Side-chain swaps in an antibody Fv modeled against a BrnT family toxin

The target is a bacterial BrnT family toxin, with the sequence: MKLVWDTQKRNKNLQKHGLAFEDADQVFMRPTLEFLDDRFEYGEDRWIAIGMLGVQCVALVYTEQGEALRVISMRKATKEEQNAYEKAVLF

The starting Fv, numbered sequentially along each chain, is: VH: QVKLVESGGGVVQPGRSLRLSCEASGFTFSGSDTHWVRQAPGKGLEWVAVITNNGNRKYYADSVKGRFTISRDNSKNTVFMQMDSLRAEDTAVYYCHRNEYESLLVFDYWGQGTLVTVSS VL: DIQMTQSPSTLSASVGDRVTITCRASQSIGNFLAWYQQKAGKAPKLLIYKASSLQSGVPSRFSGSGSETDFTLTISSLQPDDVATYYCQQLDSYPFTFGQGTKVEIK

The two are predicted to dock like this:
Amino acid sequence: MKLVWDTQKRNKNLQKHGLAFEDADQVFMRPTLEFLDDRFEYGEDRWIAIGMLGVQCVALVYTEQGEALRVISMRKATKEEQNAYEKAVLF
Amino acid sequence: QVKLVESGGGVVQPGRSLRLSCEASGFTFSGSDTHWVRQAPGKGLEWVAVITNNGNRKYYADSVKGRFTISRDNSKNTVFMQMDSLRAEDTAVYYCHRNEYESLLVFDYWGQGTLVTVSS
Amino acid sequence: DIQMTQSPSTLSASVGDRVTITCRASQSIGNFLAWYQQKAGKAPKLLIYKASSLQSGVPSRFSGSGSETDFTLTISSLQPDDVATYYCQQLDSYPFTFGQGTKVEIK
């Protein structure tokens, strides 16, 4: 799996949330709970993936770009998101 | 009444290709990933590949990377596995497998398998 | 890749015996482990998920325990219907590897 991102968004996300887009591959190597992000009309399908980075539950926004996934943001999951993840992921 | 049906197995020579299909029929719940699991004659289970329910992510066992490609048709409840450069060690029954999670219940679905035989 | 090692490879017991099968992961997988039963000529069937949760429709004589690296499937009183091969599978991270299997037979 190939990951791509905009460098300025990566730097802003790291500054704001303390999470580096480089770590998104660790999140994707484990099961995720995913939904379509329909908060706006983005002109593309964006997905929210709730998953784990080590012991931290995170929410990661991405879109498909050819054969790669483009990482858009990553933040700590809310308590509600973590609860949904724990109920939905295997199990 | 969900049923998974594999098809596309057969007997082929080494180096040839086959395409397996896994068709879900009946009512299906959203949110499930689809896996391929194989079993060589007289041997144990081996996980082969997965495609996520949205089709965005695909993972493969090292033994098949670069030779097998998993895909899905979002309009057809069907998952495919293209198997290229087949080897004798790929001889197995191939199962498709889904777990569905709904209302705190786990639903475990397996097809009956399709046999792939790779021999000279 | 996470290796899953089952023990024993083959187990013979009498009807009514308590049977235990172990599964060891090469690194911690939390509780992300499933147990399957496979009878000859059939697809596998889920018995236990999240290491210890009993799947619907599975008899209560089956139970699972363990966490991190060491896991056990227990059949409290072996029945003839339990003759099968049993597999563990880790579901912590891709690839989702299986153990090599344990064949359970009746003496």

All structures and effects on binding are computed, and none has been tested by experiment.

The first step is light Ser93Gln + Tyr94Gln. Compared with the starting design, which serves as the initial reference, it shows a large loss of predicted affinity. In CDR-L3, Ser93 only grazes target Met29 and Arg30, while Tyr94 packs against both and shares a backbone hydrogen bond with Met29. The variant has no reliable modeled placement. Losing the aromatic ring is a plausible cause, but the swaps cannot be separated.

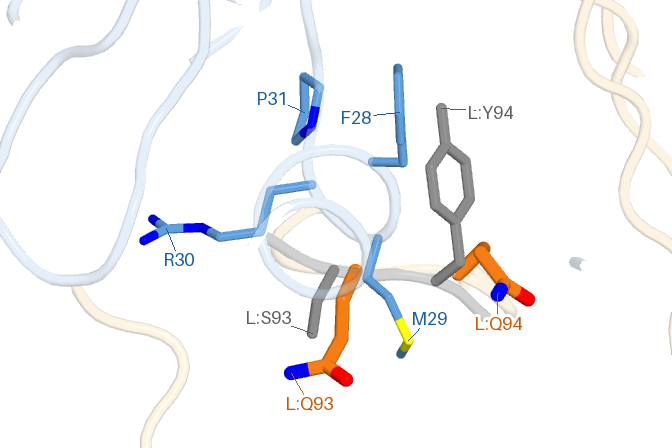
Light Ser93Gln and Tyr94Gln near target Met29 and Arg30, with old side chains gray, new ones orange and target residues blue. These views use one predicted model apiece and draw its polar contacts as dashes; only those that persist from model to model count as bonds in the text.

Given heavy Arg57His + light Tyr49Trp + light Tyr94Glu, the variant is expected to fall far short of the reference in binding. Arg57, in CDR-H2, forms a salt bridge with target Glu34, hydrogen-bonds to Thr32 and the Phe28 backbone, and packs against Met1, Phe28 and Leu69. A shorter, mostly neutral histidine is unlikely to do all this. The framework residue Tyr49 lies against target Leu90 and Phe91, and position 94 again loses its ring. The binding arrangement is too uncertain to show which change matters.

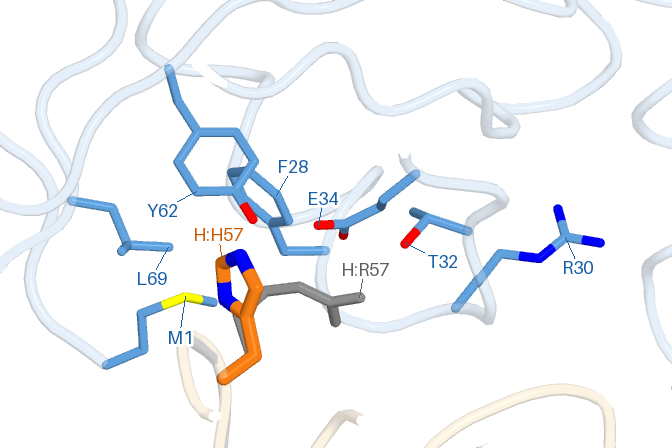
Heavy Arg57His near target Phe28, Thr32 and Glu34, with the variant laid onto the earlier design's pose.

With light Leu91Gly in place, predicted binding rises. The CDR-L3 leucine packs against target Phe91, whereas glycine hardly reaches it. However, light Ala34 now meets that ring, and light Phe32 meets target Val89, suggesting that the vacated space lets the target's C-terminal tail settle into the light chain. Some heavy-chain contacts are lost, with Arg57 leaving target Leu69 and trading its Phe28 hydrogen bond for one to Tyr62. This variant becomes the reference.

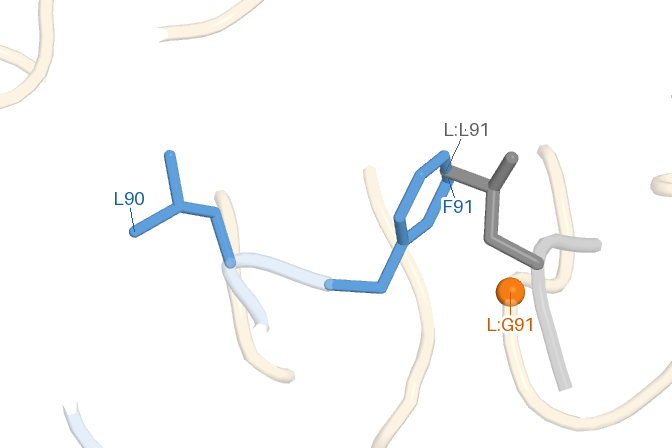
Light Leu91Gly beside target Leu90 and Phe91.

Relative to this reference, the binder carrying light Tyr49Arg + Tyr94His shows a large drop in computed affinity. Arg49 adds hydrogen bonds to the backbone of target Val89 and Leu90, but heavy Tyr101 and Val106 lose their packing on Leu90. His94 keeps its hold on target Met29 while giving up Arg30 and Pro31. The new polar contacts apparently fail to repay the lost packing, and neither swap is kept.

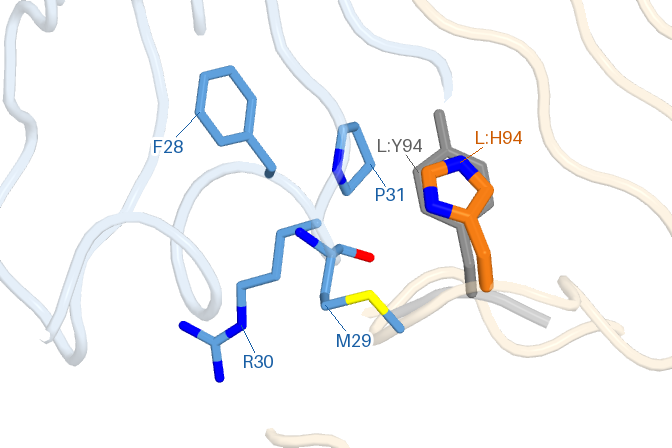
Light Tyr94His beside target Met29, Arg30 and Pro31.

The light Gln90Arg variant is expected to bind less well than the reference. Both side chains make only marginal contact with target Phe91, so the effect is probably indirect. Light Phe32 loses target Val89, and light Lys50 loses a backbone hydrogen bond with target Phe91. A long, charged residue at the base of CDR-L3 may disturb the seat for the tail.

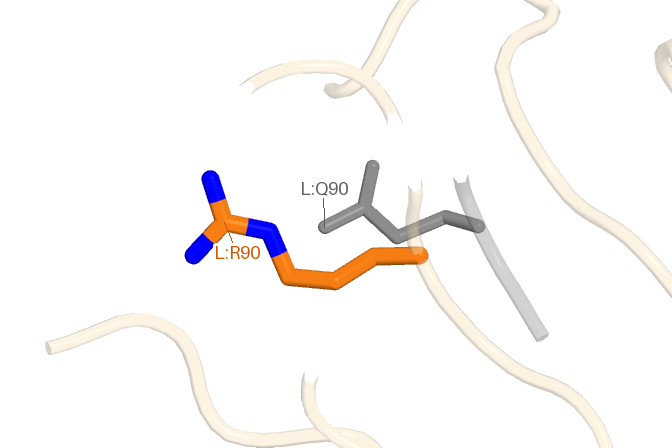
Light Gln90Arg, with no target residue close enough to be drawn.

With heavy Asn54Tyr + Tyr59Phe, modeled binding falls sharply. Both CDR-H2 swaps remove a hydrogen bond, from Asn54 to target Glu34 and from the Tyr59 hydroxyl to the target Phe28 backbone. Tyr54 still packs on target Trp47, and Phe59 packs on Met1, Phe28 and Met29. Although heavy Asn56 and Arg57 take up bonds to the abandoned partners, the result suggests that at least one original polar group is hard to replace.

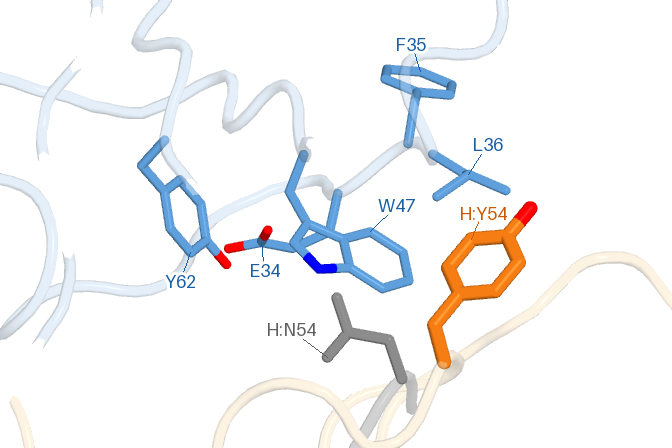
Heavy Asn54Tyr near target Glu34, Trp47 and Tyr62.

Heavy Tyr59Lys on its own shows a loss of predicted affinity against the reference. Lysine preserves the hydrogen bond to the target Phe28 backbone, and the contacts do not explain the decline. A rigid ring may present its donor at less cost than a flexible, charged chain.

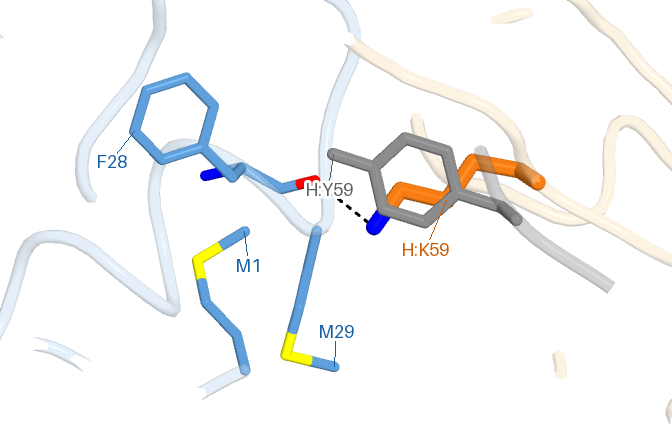
Heavy Tyr59Lys near target Met1, Phe28 and Met29.

Given heavy Asn56Leu + light Ser93Met, the variant is expected to surpass the reference in binding. Asn56 packs on target Trp47 and Glu64 and hydrogen-bonds to Tyr62. Leucine instead lies against Tyr62, Glu64 and Leu69, a partly nonpolar strand surface, while heavy Asn54 picks up a hydrogen bond to Tyr62. Met93 packs on target Met29, which serine scarcely reaches. Either hydrophobic contact could account for the gain, and both swaps enter the reference.

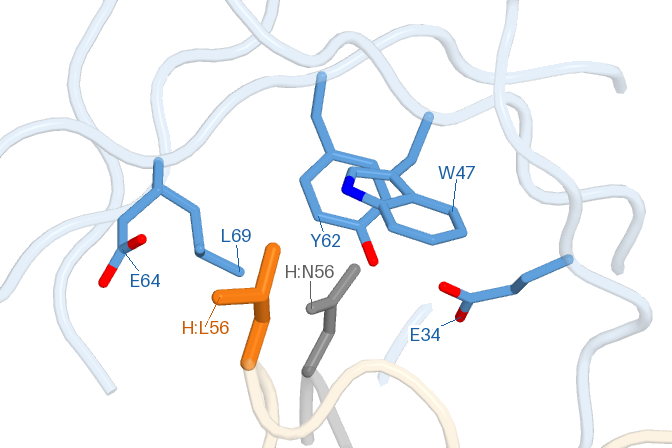
Heavy Asn56Leu near target Tyr62, Glu64 and Leu69.

With heavy Leu56Asp, predicted binding falls steeply. Aspartate gives up the leucine's packing and sets a negative charge close to target Glu64. The hydrogen bonds from heavy Asn54 to target Tyr62 and from heavy Arg57 to the target Phe28 backbone also disappear. Repulsion combined with lost nonpolar contact is the likely explanation, and leucine stays.

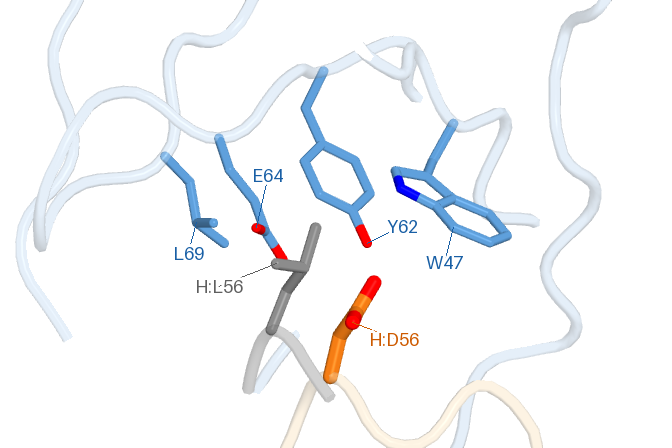
Heavy Leu56Asp near target Tyr62, Glu64 and Leu69.

In comparison with the reference, the binder carrying heavy Asn99Ile + light Phe32Tyr + light Asp92Gly shows a gain in computed affinity. In CDR-H3, Asn99 touches target Leu90, whereas isoleucine packs on Phe91, offering the ring a nonpolar neighbor. Tyr32, in CDR-L1, retains the contacts with target Val89 and Phe91. Gly92 surrenders a salt bridge to target Arg30, which is evidently dispensable in this combination. The tail's backbone pairing also shifts, with target Phe91 now bonding to light Leu33 and target Leu90 to light Lys50. No single swap can be credited, and all three are carried forward.

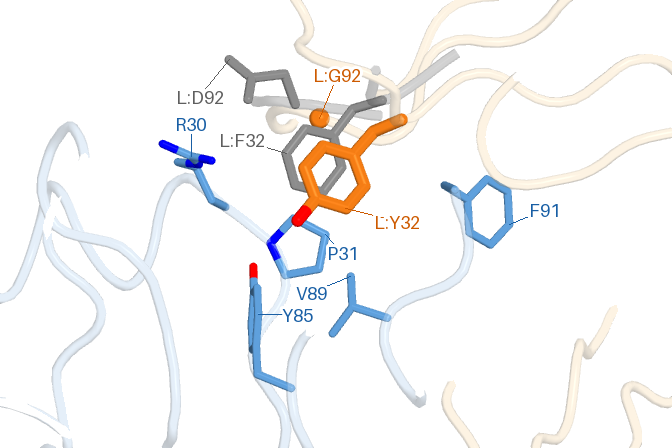
Light Phe32Tyr and Asp92Gly near target Arg30, Pro31, Val89 and Phe91.

With heavy Leu56Val + heavy Tyr101Arg + light Tyr94Asp, the variant is expected to bind far more weakly than the reference. Valine shortens the side chain facing target Tyr62 and Glu64. Arginine replaces a CDR-H3 ring that packs on target Lys87, Ala88 and Leu90, and might be repelled by the lysine. Aspartate removes the ring covering target Met29 through Pro31. No dependable complex emerges, so these explanations remain tentative.

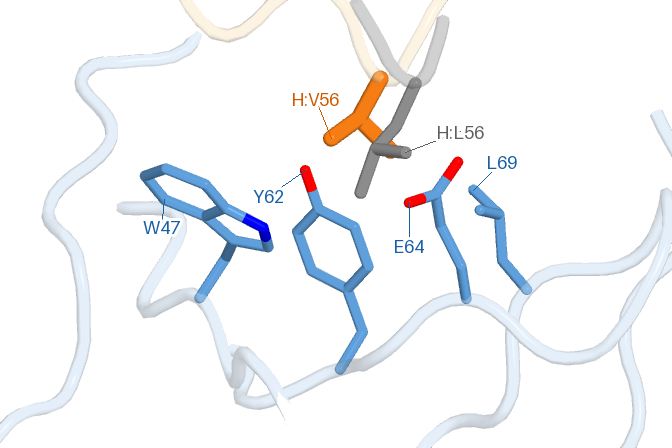
Heavy Leu56Val near target Tyr62 and Glu64.

When heavy Asp33Asn is introduced, modeled binding falls. Neither residue at this CDR-H1 position makes steady contact with the target, so the contacts offer no explanation. The charge may matter for loop shape or longer-range electrostatics, and aspartate is retained.

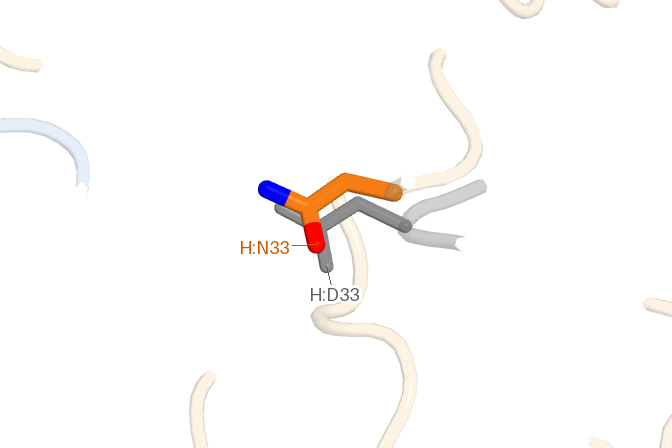
Heavy Asp33Asn, with no target residue near enough to be drawn.

The binder carrying heavy Asn54Arg + light Phe96Ile shows much lower predicted affinity than the reference. Arg54 stays against target Trp47 but loses the hydrogen bonds to Glu34 and Tyr62, and forms no salt bridge despite the nearby acid. Ile96, in CDR-L3, loses the phenylalanine's packing on target Pro31 and Phe91, and light Tyr32 also leaves Phe91. Both parts of the interface give up contacts, so either swap could be responsible.

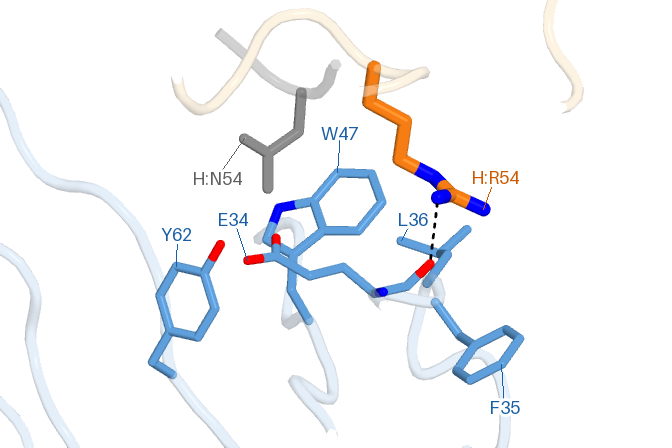
Heavy Asn54Arg near target Glu34, Trp47 and Tyr62.

Given heavy Arg57Glu, the variant is expected to trail the reference by a wide margin. The swap reverses the charge facing target Glu34 and removes the long side chain that bonds to Thr32 and packs on Met1, Phe28 and Leu69. The model finds no convincing placement for the binder. This isolated change supports a role for arginine as an anchor, though it does not separate charge from reach.

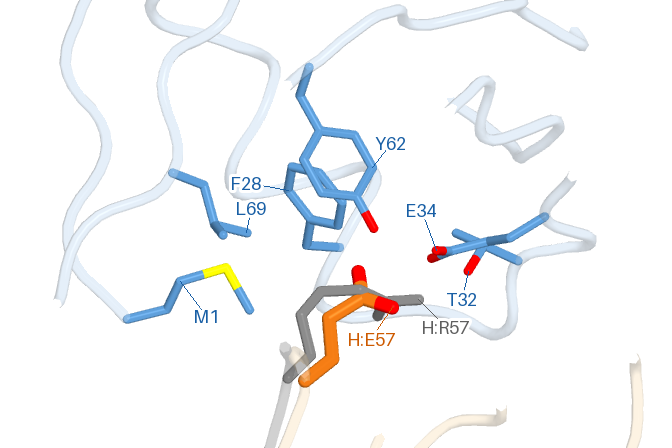
Heavy Arg57Glu near target Phe28, Thr32 and Glu34.

With light Leu33Gly + Gly91Ile + Tyr94Phe, predicted binding drops heavily. Phe94 preserves the tyrosine's contacts, and Ile91 packs on target Phe91. However, the backbone hydrogen bond from light position 33 to target Phe91 is lost, as are the light Lys50 backbone bond to target Leu90 and the light Tyr32 contact with target Val89. Added bulk at light 91, a loosened CDR-L1, or both may unseat the tail.

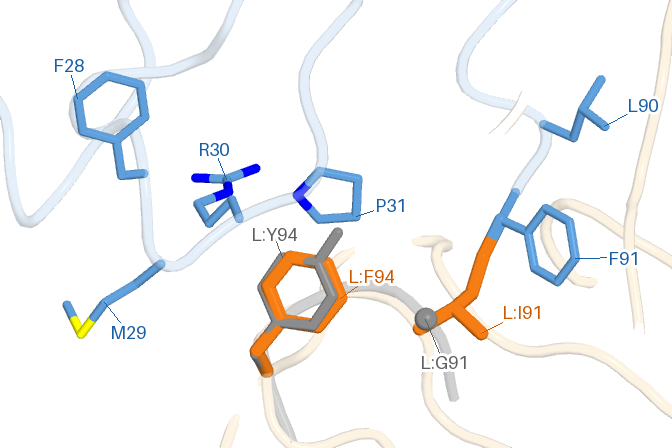
Light Gly91Ile and Tyr94Phe near target Met29, Arg30, Pro31 and Phe91.

The related light Leu33Val + Gly91Val + Tyr94Phe also shows a large loss of computed affinity relative to the reference. Val91 touches target Phe91, yet the same tail contacts disappear, and Phe94 now covers only target Met29. Milder size changes at light 33 and 91 do not rescue the combination. Because Tyr94Phe is present in both variants, a role for the missing hydroxyl cannot be excluded.

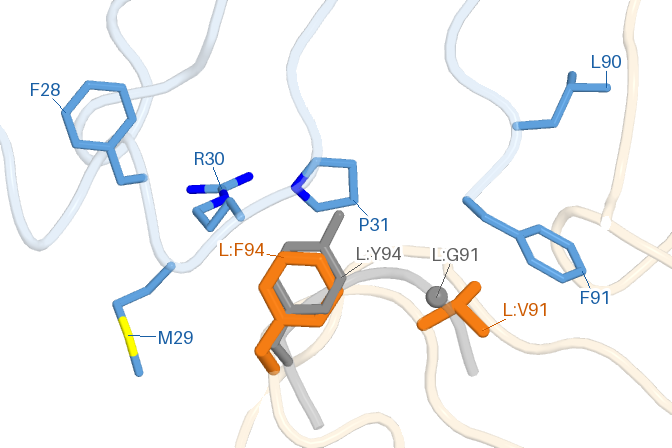
Light Gly91Val and Tyr94Phe near target Met29 and Phe91.

Given heavy Asn53Phe + light Gly91Leu, the variant is expected to fall short of the reference. Asn53 has no steady target contact, whereas phenylalanine reaches target Glu34 and Trp47, and the restored leucine packs on target Phe91. Meanwhile, heavy Asn54 loses its bond to target Glu34, heavy Tyr101 leaves target Lys87, and light Tyr32 leaves target Val89. The new packing seems to displace more useful interactions.

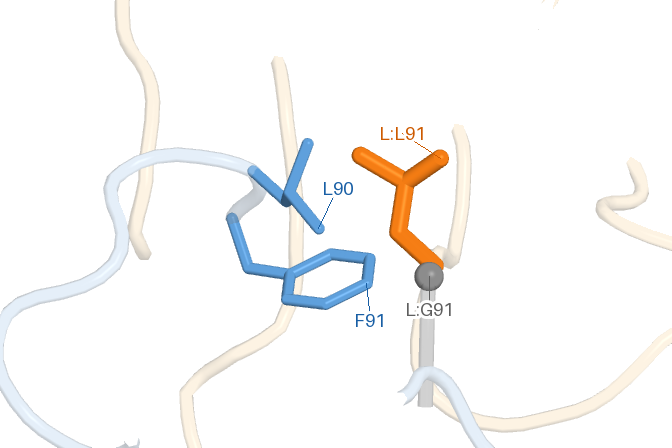
Light Gly91Leu beside target Leu90 and Phe91, in the variant that also carries heavy Asn53Phe.

With light Gly91Leu alone, modeled binding falls. Leucine packs on target Phe91, as light Ala34 and Tyr49 now do, but light Leu33 loses its backbone bond to that residue, and light Tyr94 releases target Arg30 and Pro31. This agrees with the earlier move in the opposite direction and suggests that room for the tail is worth more than direct contact from this position.

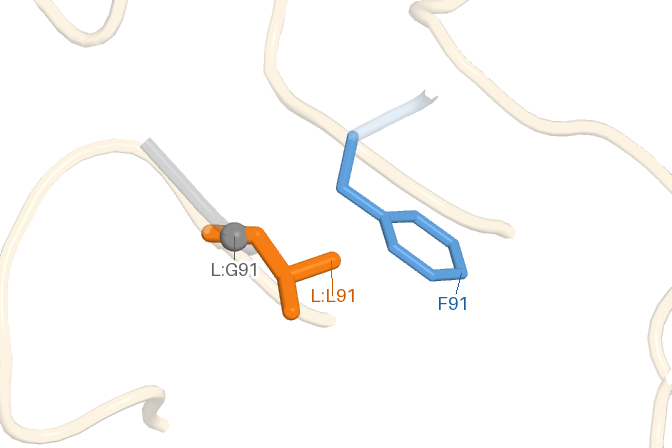
Light Gly91Leu beside target Phe91.

The best design overall carries heavy Asn56Leu + Asn99Ile and light Phe32Tyr + Leu91Gly + Asp92Gly + Ser93Met. It has a confidently modeled interface and is predicted to bind far better than the start.

Its sequence is: VH: QVKLVESGGGVVQPGRSLRLSCEASGFTFSGSDTHWVRQAPGKGLEWVAVITNNGLRKYYADSVKGRFTISRDNSKNTVFMQMDSLRAEDTAVYYCHRIEYESLLVFDYWGQGTLVTVSS VL: DIQMTQSPSTLSASVGDRVTITCRASQSIGNYLAWYQQKAGKAPKLLIYKASSLQSGVPSRFSGSGSETDFTLTISSLQPDDVATYYCQQGGMYPFTFGQGTKVEIK

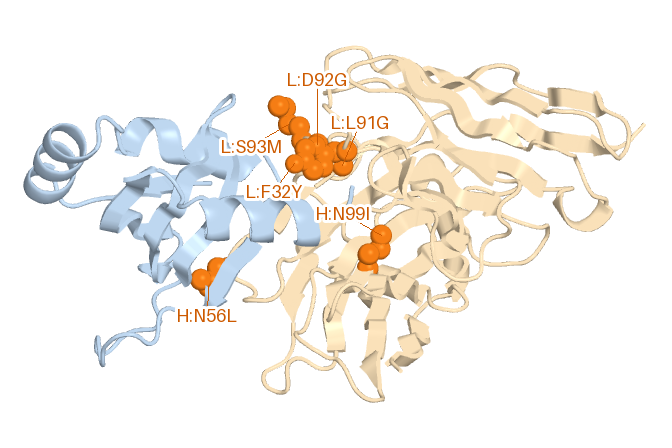
The whole final complex, with the target pale blue, the binder pale orange and side chains that differ from the start as orange spheres.

The predictions favor a binder that engages three parts of this target. On the strands around Glu34, Trp47 and Tyr62, they favor arginine at heavy 57 for charge and reach, a small hydrogen-bonding asparagine at heavy 54, and nonpolar leucine at heavy 56. Along target Phe28 to Pro31, they favor tyrosine at heavy 59 and light 94 and phenylalanine at light 96, with light Met93 against Met29. At the target's tail, they favor glycine at light 91, leaving room for backbone bonds to light Leu33 and Lys50, with heavy Ile99, heavy Tyr101 and light Tyr32 packing around the terminal residues.

The clearest changes to avoid, according to the single swaps, are acids at heavy 56 or 57, leucine at light 91, arginine at light 90, lysine at heavy 59 and asparagine at heavy 33. The preferences at heavy 54, 99 and 101 and light 32, 33, 93, 94 and 96 rest on combined swaps and are less certain. Throughout, added contact is no guarantee of better predicted binding when it displaces established packing or hydrogen bonds.